# Side-chain swaps in a minibinder against a Clostridium phage head closure protein

The target is a phage head closure protein from Clostridium, possibly just one domain of it.

Target sequence: MAAFKLNPGELRTPIKIQRSIPGKDEDNRPINIYKDVLSCRAKVTSYKGKQDLEAQGKIYIDEKLITIRKPNFEILDTDIVLLNGKKYDITSIINVDEKGRFYELKVRYAK

Starting binder sequence: SDEEERLKAEYLERAFAIEDELAKGKTAAEFDAAAAKMRALEAEMSPEMREYFEPTPGVFYGLYEDLMEELQ

Structure prediction before any mutation:
């Protein structure tokens, strides 16, 4: 019956999506430059991952589920999410509604 | 520069406020009024600033289209 609908007011948390672009430093040496490619508000849910590789010992993984409205360009899994002053790597991007209007990003803190 | 970063933050805050107006709207006239405000905000931007912000209004206009579709 009713279509899946996200309340617009649930997207409240400011985030930025950043993309690495090739550039050069003052000495004309190659570097990567991160540029903002989207500023929007998102729904952020803390995702407490378990079973996230016991082979690496007891580590606490800072992961988030981030819901945004789909922008007019493709978000790449190599893009970075800036949230609350921390940069997160994108580990998955999926469409979460039947009409393809929302993305859910799974992200993990990048040191 | 610090002034440029301050201007970016100001535009973003104003854009989010317009998005809130859109989200609270109930009629096509209210949606169109919010869209007119977003177009006016974009018109205030220099070409360089507009390039920086280009995808952000796309999210706004996506919400606008969804709300207009729901009225039908």

All structures and binding outcomes here are computational estimates, and none has been measured.

## 1. Y52F

Y52F reduces predicted binding. In the binder's third helix, Y52 hydrogen-bonds to target K16 and D36 and rests against D36. Phenylalanine keeps the ring but lacks the hydroxyl, and it makes no lasting contact. Binder V59 also loses touch with target P71. The hydroxyl probably anchors the ring beside these charged residues, so Y52 stays.

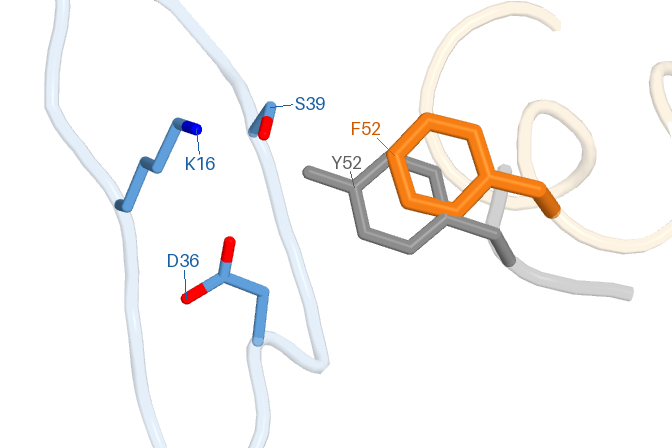
Y52F beside target K16, D36 and S39, with the old side chain in gray, the new one in orange and target residues in blue. These views use one predicted model apiece and draw its polar contacts as dashes; some don't hold up in repeat predictions, and the text doesn't count them.

## 2. G62V

With G62V, predicted affinity decreases sharply. G62, also in helix 3, only grazes target R69, and the valine variant has no reliably placed complex. Glycine may leave room for the arginine to approach the helix, room that a branched side chain would fill. The glycine is kept.

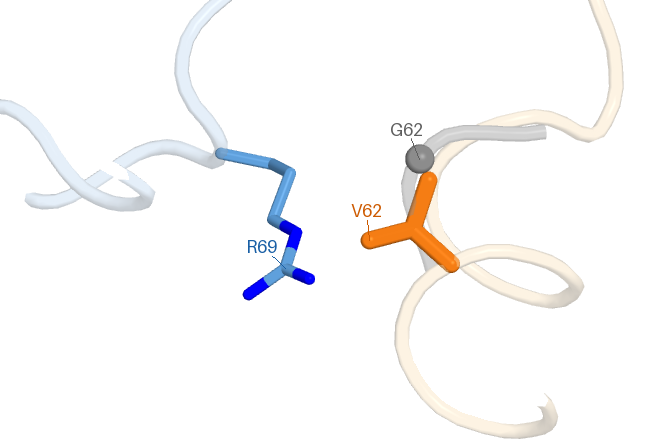
G62V with target R69.

## 3. L12F

L12F is expected to reduce affinity greatly. L12, in the binder's first helix, lies against S39 on a target strand. With phenylalanine there, no convincing binding mode emerges. A likely reason is that the rigid ring is too bulky for the space between helix and strand, and the swap is dropped.

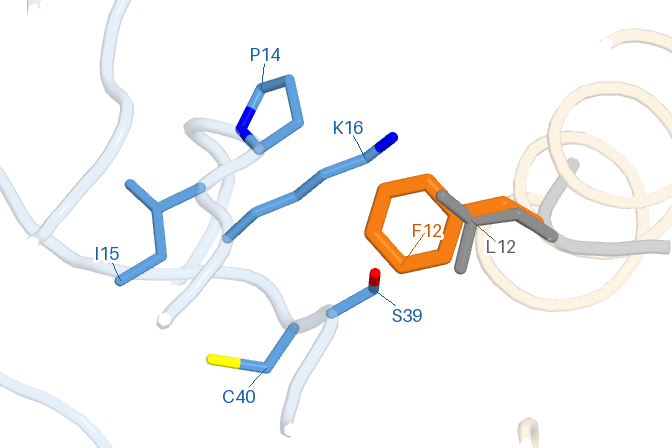
L12F near target P14, I15, K16, S39 and C40.

## 4. L12M

Predicted binding is reduced by L12M, though less severely than by phenylalanine. Methionine meets target S39 just as leucine does, so the contacts don't explain the loss. A longer, more flexible chain may fit less snugly than a compact, branched one. The starting sequence remains the best design so far.

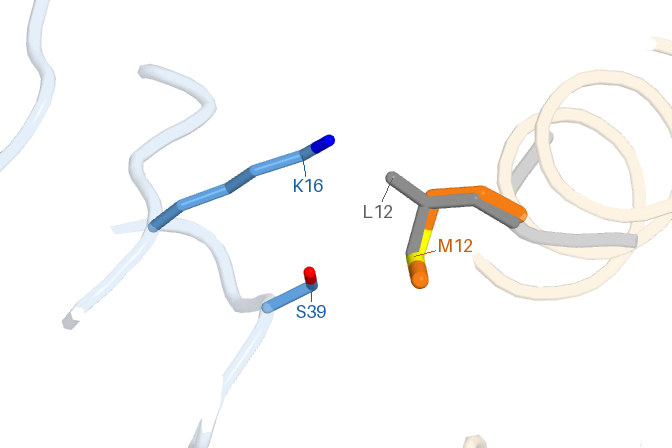
L12M with target K16 and S39.

## 5. D20M

Swapping in D20M causes a large decrease in predicted affinity. From helix 1, D20 forms salt bridges with target R12 and R41. Methionine offers these arginines no negative charge, and the variant's position on the target becomes uncertain. Losing that charge pairing is the likely cause, and D20 is retained.

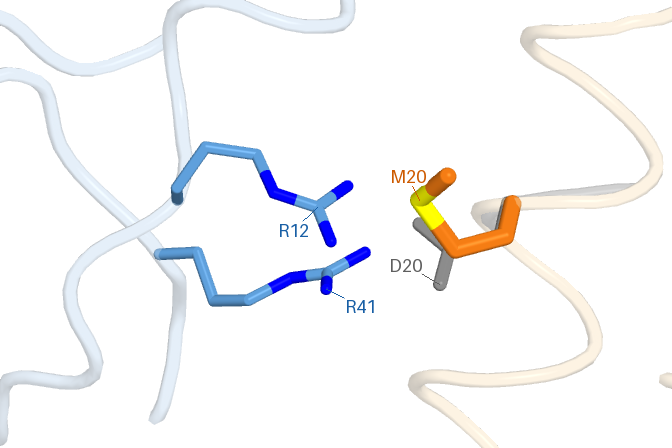
D20M laid onto the earlier design's pose, with target R12 and R41.

## 6. E19Q

E19Q improves predicted binding. E19, in helix 1, only brushes target R41, while glutamine lightly touches both R41 and L11. Binder F16 meanwhile loses its backbone hydrogen bond to R41, so the contacts give no clear account of the gain. Perhaps a neutral amide sits more comfortably than a carboxylate near the leucine. Q19 is carried forward in the new best design so far.

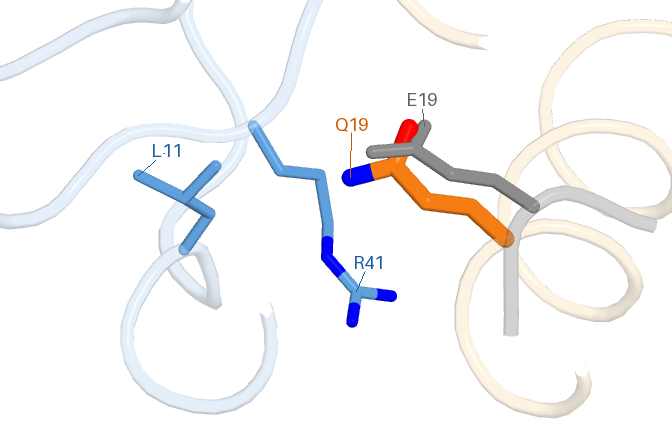
E19Q beside target L11 and R41.

## 7. L63D

For L63D, predicted affinity decreases steeply. In the best design so far, L63 of helix 3 nestles against target P8, L11, R69 and F102, a largely nonpolar patch. The aspartate variant yields no dependable pose. Even with an arginine nearby, burying a short, charged group here is probably costly, so leucine stays.

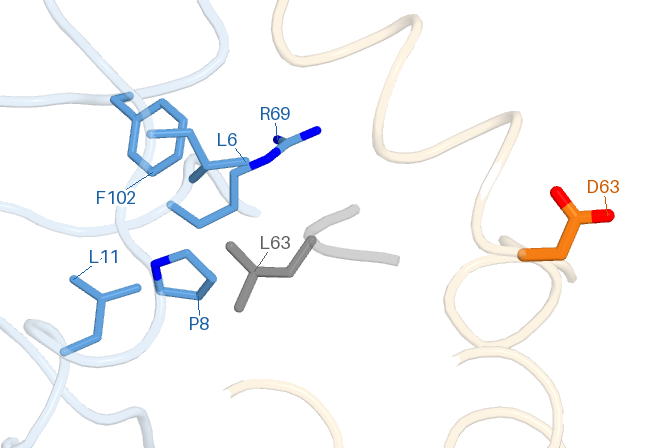
L63D laid onto the earlier design's pose, with target L6, P8, L11, R69 and F102.

## 8. A15M

A15M is expected to enhance affinity. Neither alanine nor methionine at this helix 1 position has a persistent contact with the target. Its binder neighbor F16, however, regains the contact with target P14 that it had at the start. Methionine may act indirectly, by settling the helix within the binder. M15 joins Q19 in the best design so far.

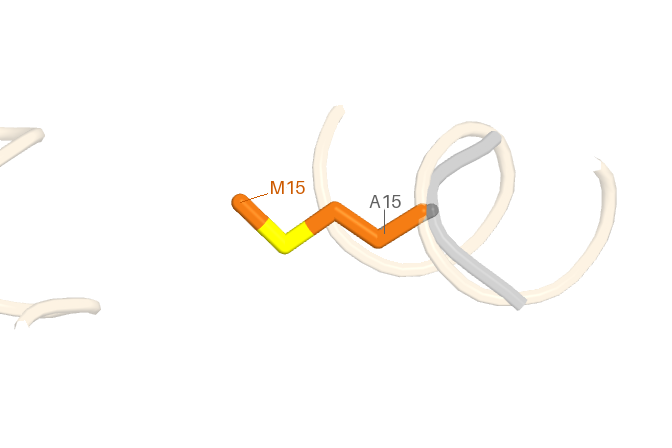
A15M, with no target residue close enough to be drawn.

## 9. Q19S

Predicted binding is strongly reduced by Q19S. Glutamine only skims target L11 and R41, yet with serine the complex can no longer be placed with confidence. Such light contacts hardly explain so large a loss. Glutamate and glutamine are both longer than serine and more favorable in a helix, so reach or helix stability may matter. Q19 is kept.

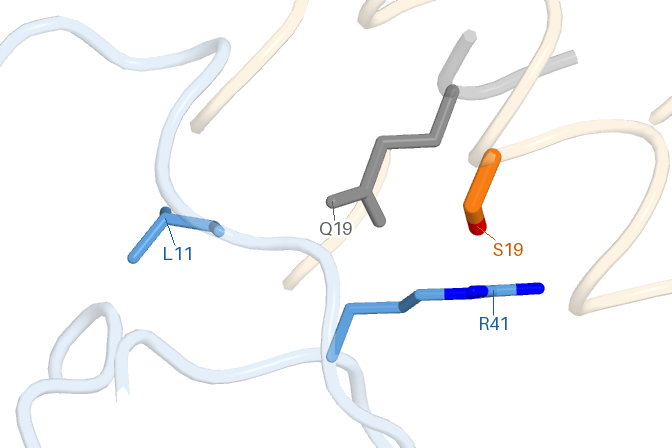
Q19S beside target L11 and R41.

## 10. P57A

P57A brings a large increase in predicted affinity. Position 57 has no stable target contact with either side chain, so the explanation probably lies within the binder. Proline lacks a backbone NH and can distort a helix, whereas alanine favors one. The swap may steady the part of helix 3 that presents P55, T56 and V59 to the target. The best design so far now carries Q19, M15 and A57.

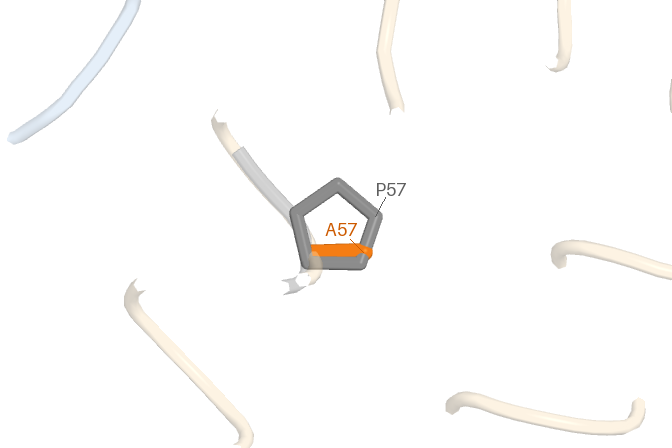
P57A, with no target residue near enough to be shown.

## 11. L12I

L12I leaves predicted binding essentially unchanged. Isoleucine takes over leucine's contact with target S39. Set beside the phenylalanine and methionine variants, this suggests that the site suits a compact, branched aliphatic side chain, with some freedom in where it branches. With no clear gain, L12 remains.

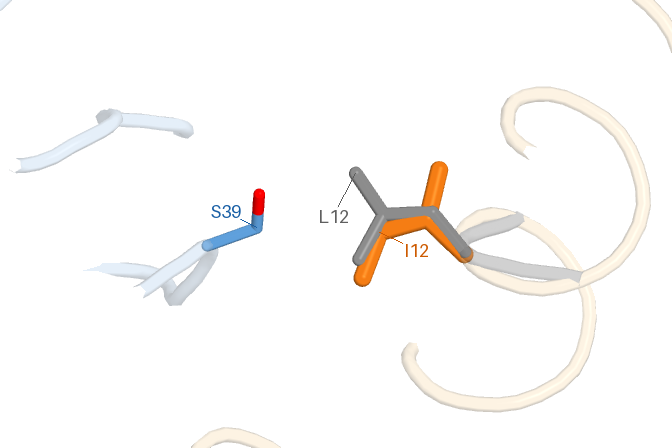
L12I with target S39.

## 12. E69P

With E69P, predicted affinity is about the same. Binder E69, near the end of helix 3, forms salt bridges with target loop residues K99 and R101. Proline gives these up, while binder D66 gains packing against target R69. The exposed salt bridges may contribute little, and a proline so close to the chain's end has little helix to disrupt. The swap is not adopted.

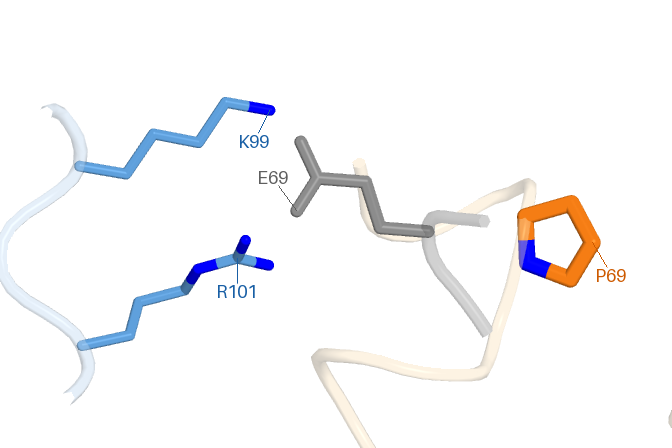
E69P near target K99 and R101.

## 13. L63I

Predicted binding is largely unchanged by L63I. Isoleucine still lies against target P8 and R69 but lacks leucine's contacts with L11 and F102. Given the aspartate result, nonpolar character seems to matter more here than covering the whole patch. L63 stays in place.

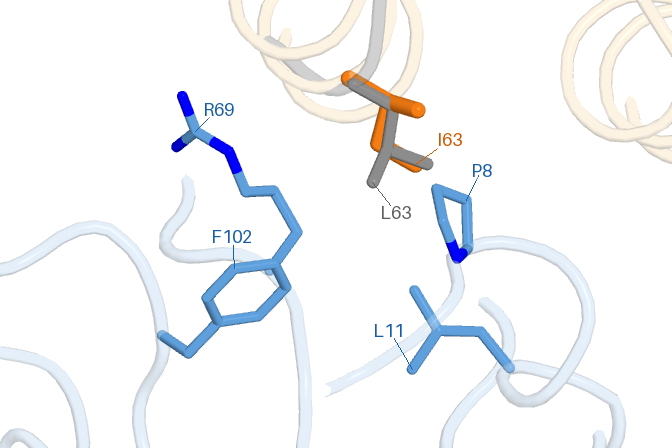
L63I with target P8, L11, R69 and F102.

## 14. L67E

L67E makes little difference to predicted affinity. L67, in helix 3, leans on target P8, and glutamate does too. Its methylene groups can presumably supply the contact while its charge points toward water, which may be harder at the more enclosed position 63. The best design so far keeps leucine.

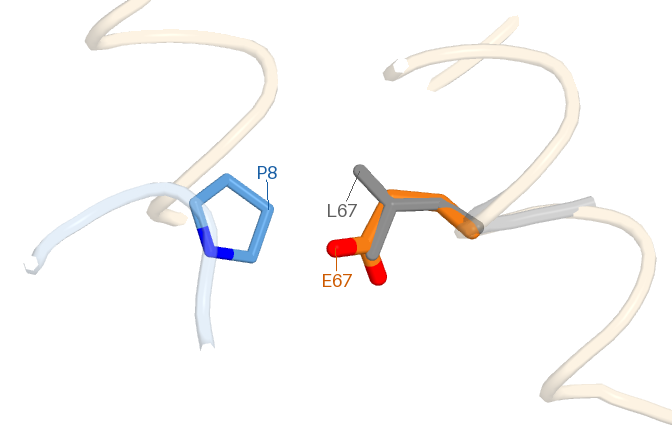
L67E beside target P8.

## 15. V59I

After V59I, predicted binding holds about level. Both side chains sit against target R69 and P71 from helix 3. Each is nonpolar and beta-branched, suited to a proline ring and the aliphatic part of an arginine. The added carbon appears to fit without finding a new partner, and V59 is retained.

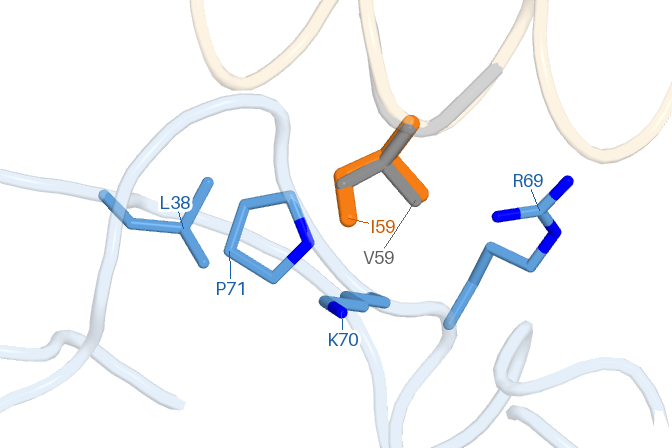
V59I with target L38, R69, K70 and P71.

## 16. E69S

E69S is expected to leave affinity roughly unchanged. Serine loses glutamate's salt bridges to target K99 and R101 and forms no steady contact in their place. This agrees with the proline variant and supports the idea that these charge pairs are dispensable. The swap is not carried forward.

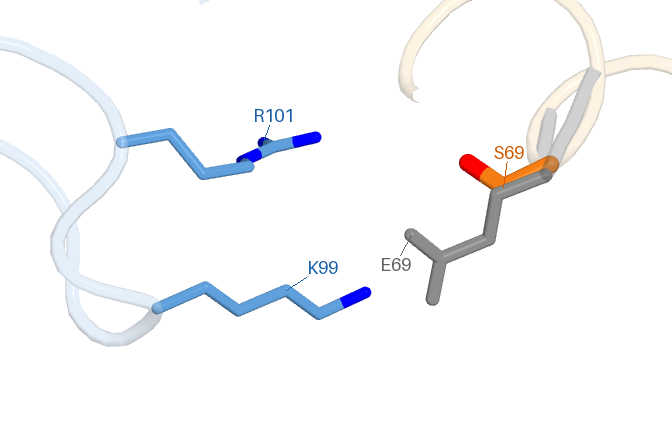
E69S near target K99 and R101.

## The final design and what this target wants

The best design overall combines E19Q, A15M and P57A. Its predicted binding is greatly improved over the start, and its interface is modelled with confidence.

Final binder sequence: SDEEERLKAEYLERMFAIQDELAKGKTAAEFDAAAAKMRALEAEMSPEMREYFEPTAGVFYGLYEDLMEELQ

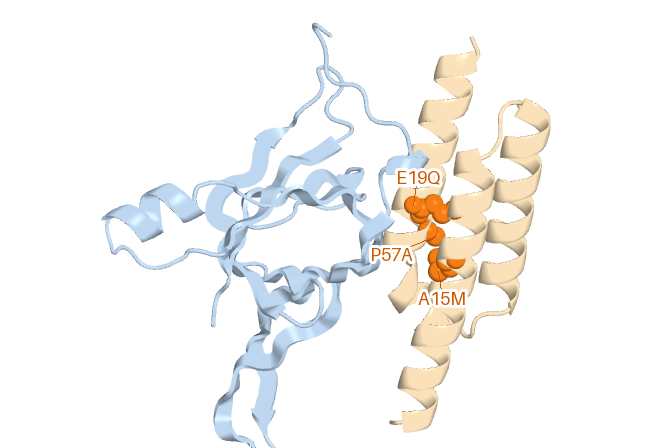
The whole final complex, with the target in pale blue, the binder in pale orange and the side chains that differ from the start as orange spheres.

In helix 1, the predictions favor leucine or isoleucine at position 12 against target S39, and aspartate at 20 facing target R12 and R41. Glutamine is the best of the residues tried at 19. Binder F16 covers target P14, C40 and R41, and binder A23 meets target P8, though neither was varied.

In helix 3, they favor tyrosine at 52 to hydrogen-bond with target D36, valine or isoleucine at 59, and leucine or isoleucine at 63 on the patch around target P8. Glycine is preferred at 62, where its backbone hydrogen-bonds to target R69 in the final model. Binder P55 rests on target F73, T56 hydrogen-bonds to the backbone of target S39, and D66 pairs with target R69 and R101, all untested by swaps. Positions 67 and 69 tolerate the changes tried.

The predictions argue against phenylalanine or methionine at 12, serine at 19, replacing the acid at 20 with methionine, removing the hydroxyl at 52, valine at 62 and aspartate at 63. They also favor methionine at 15 and alanine over proline at 57, both away from direct contact, which suggests that this target rewards well-supported helices as much as well-matched side chains.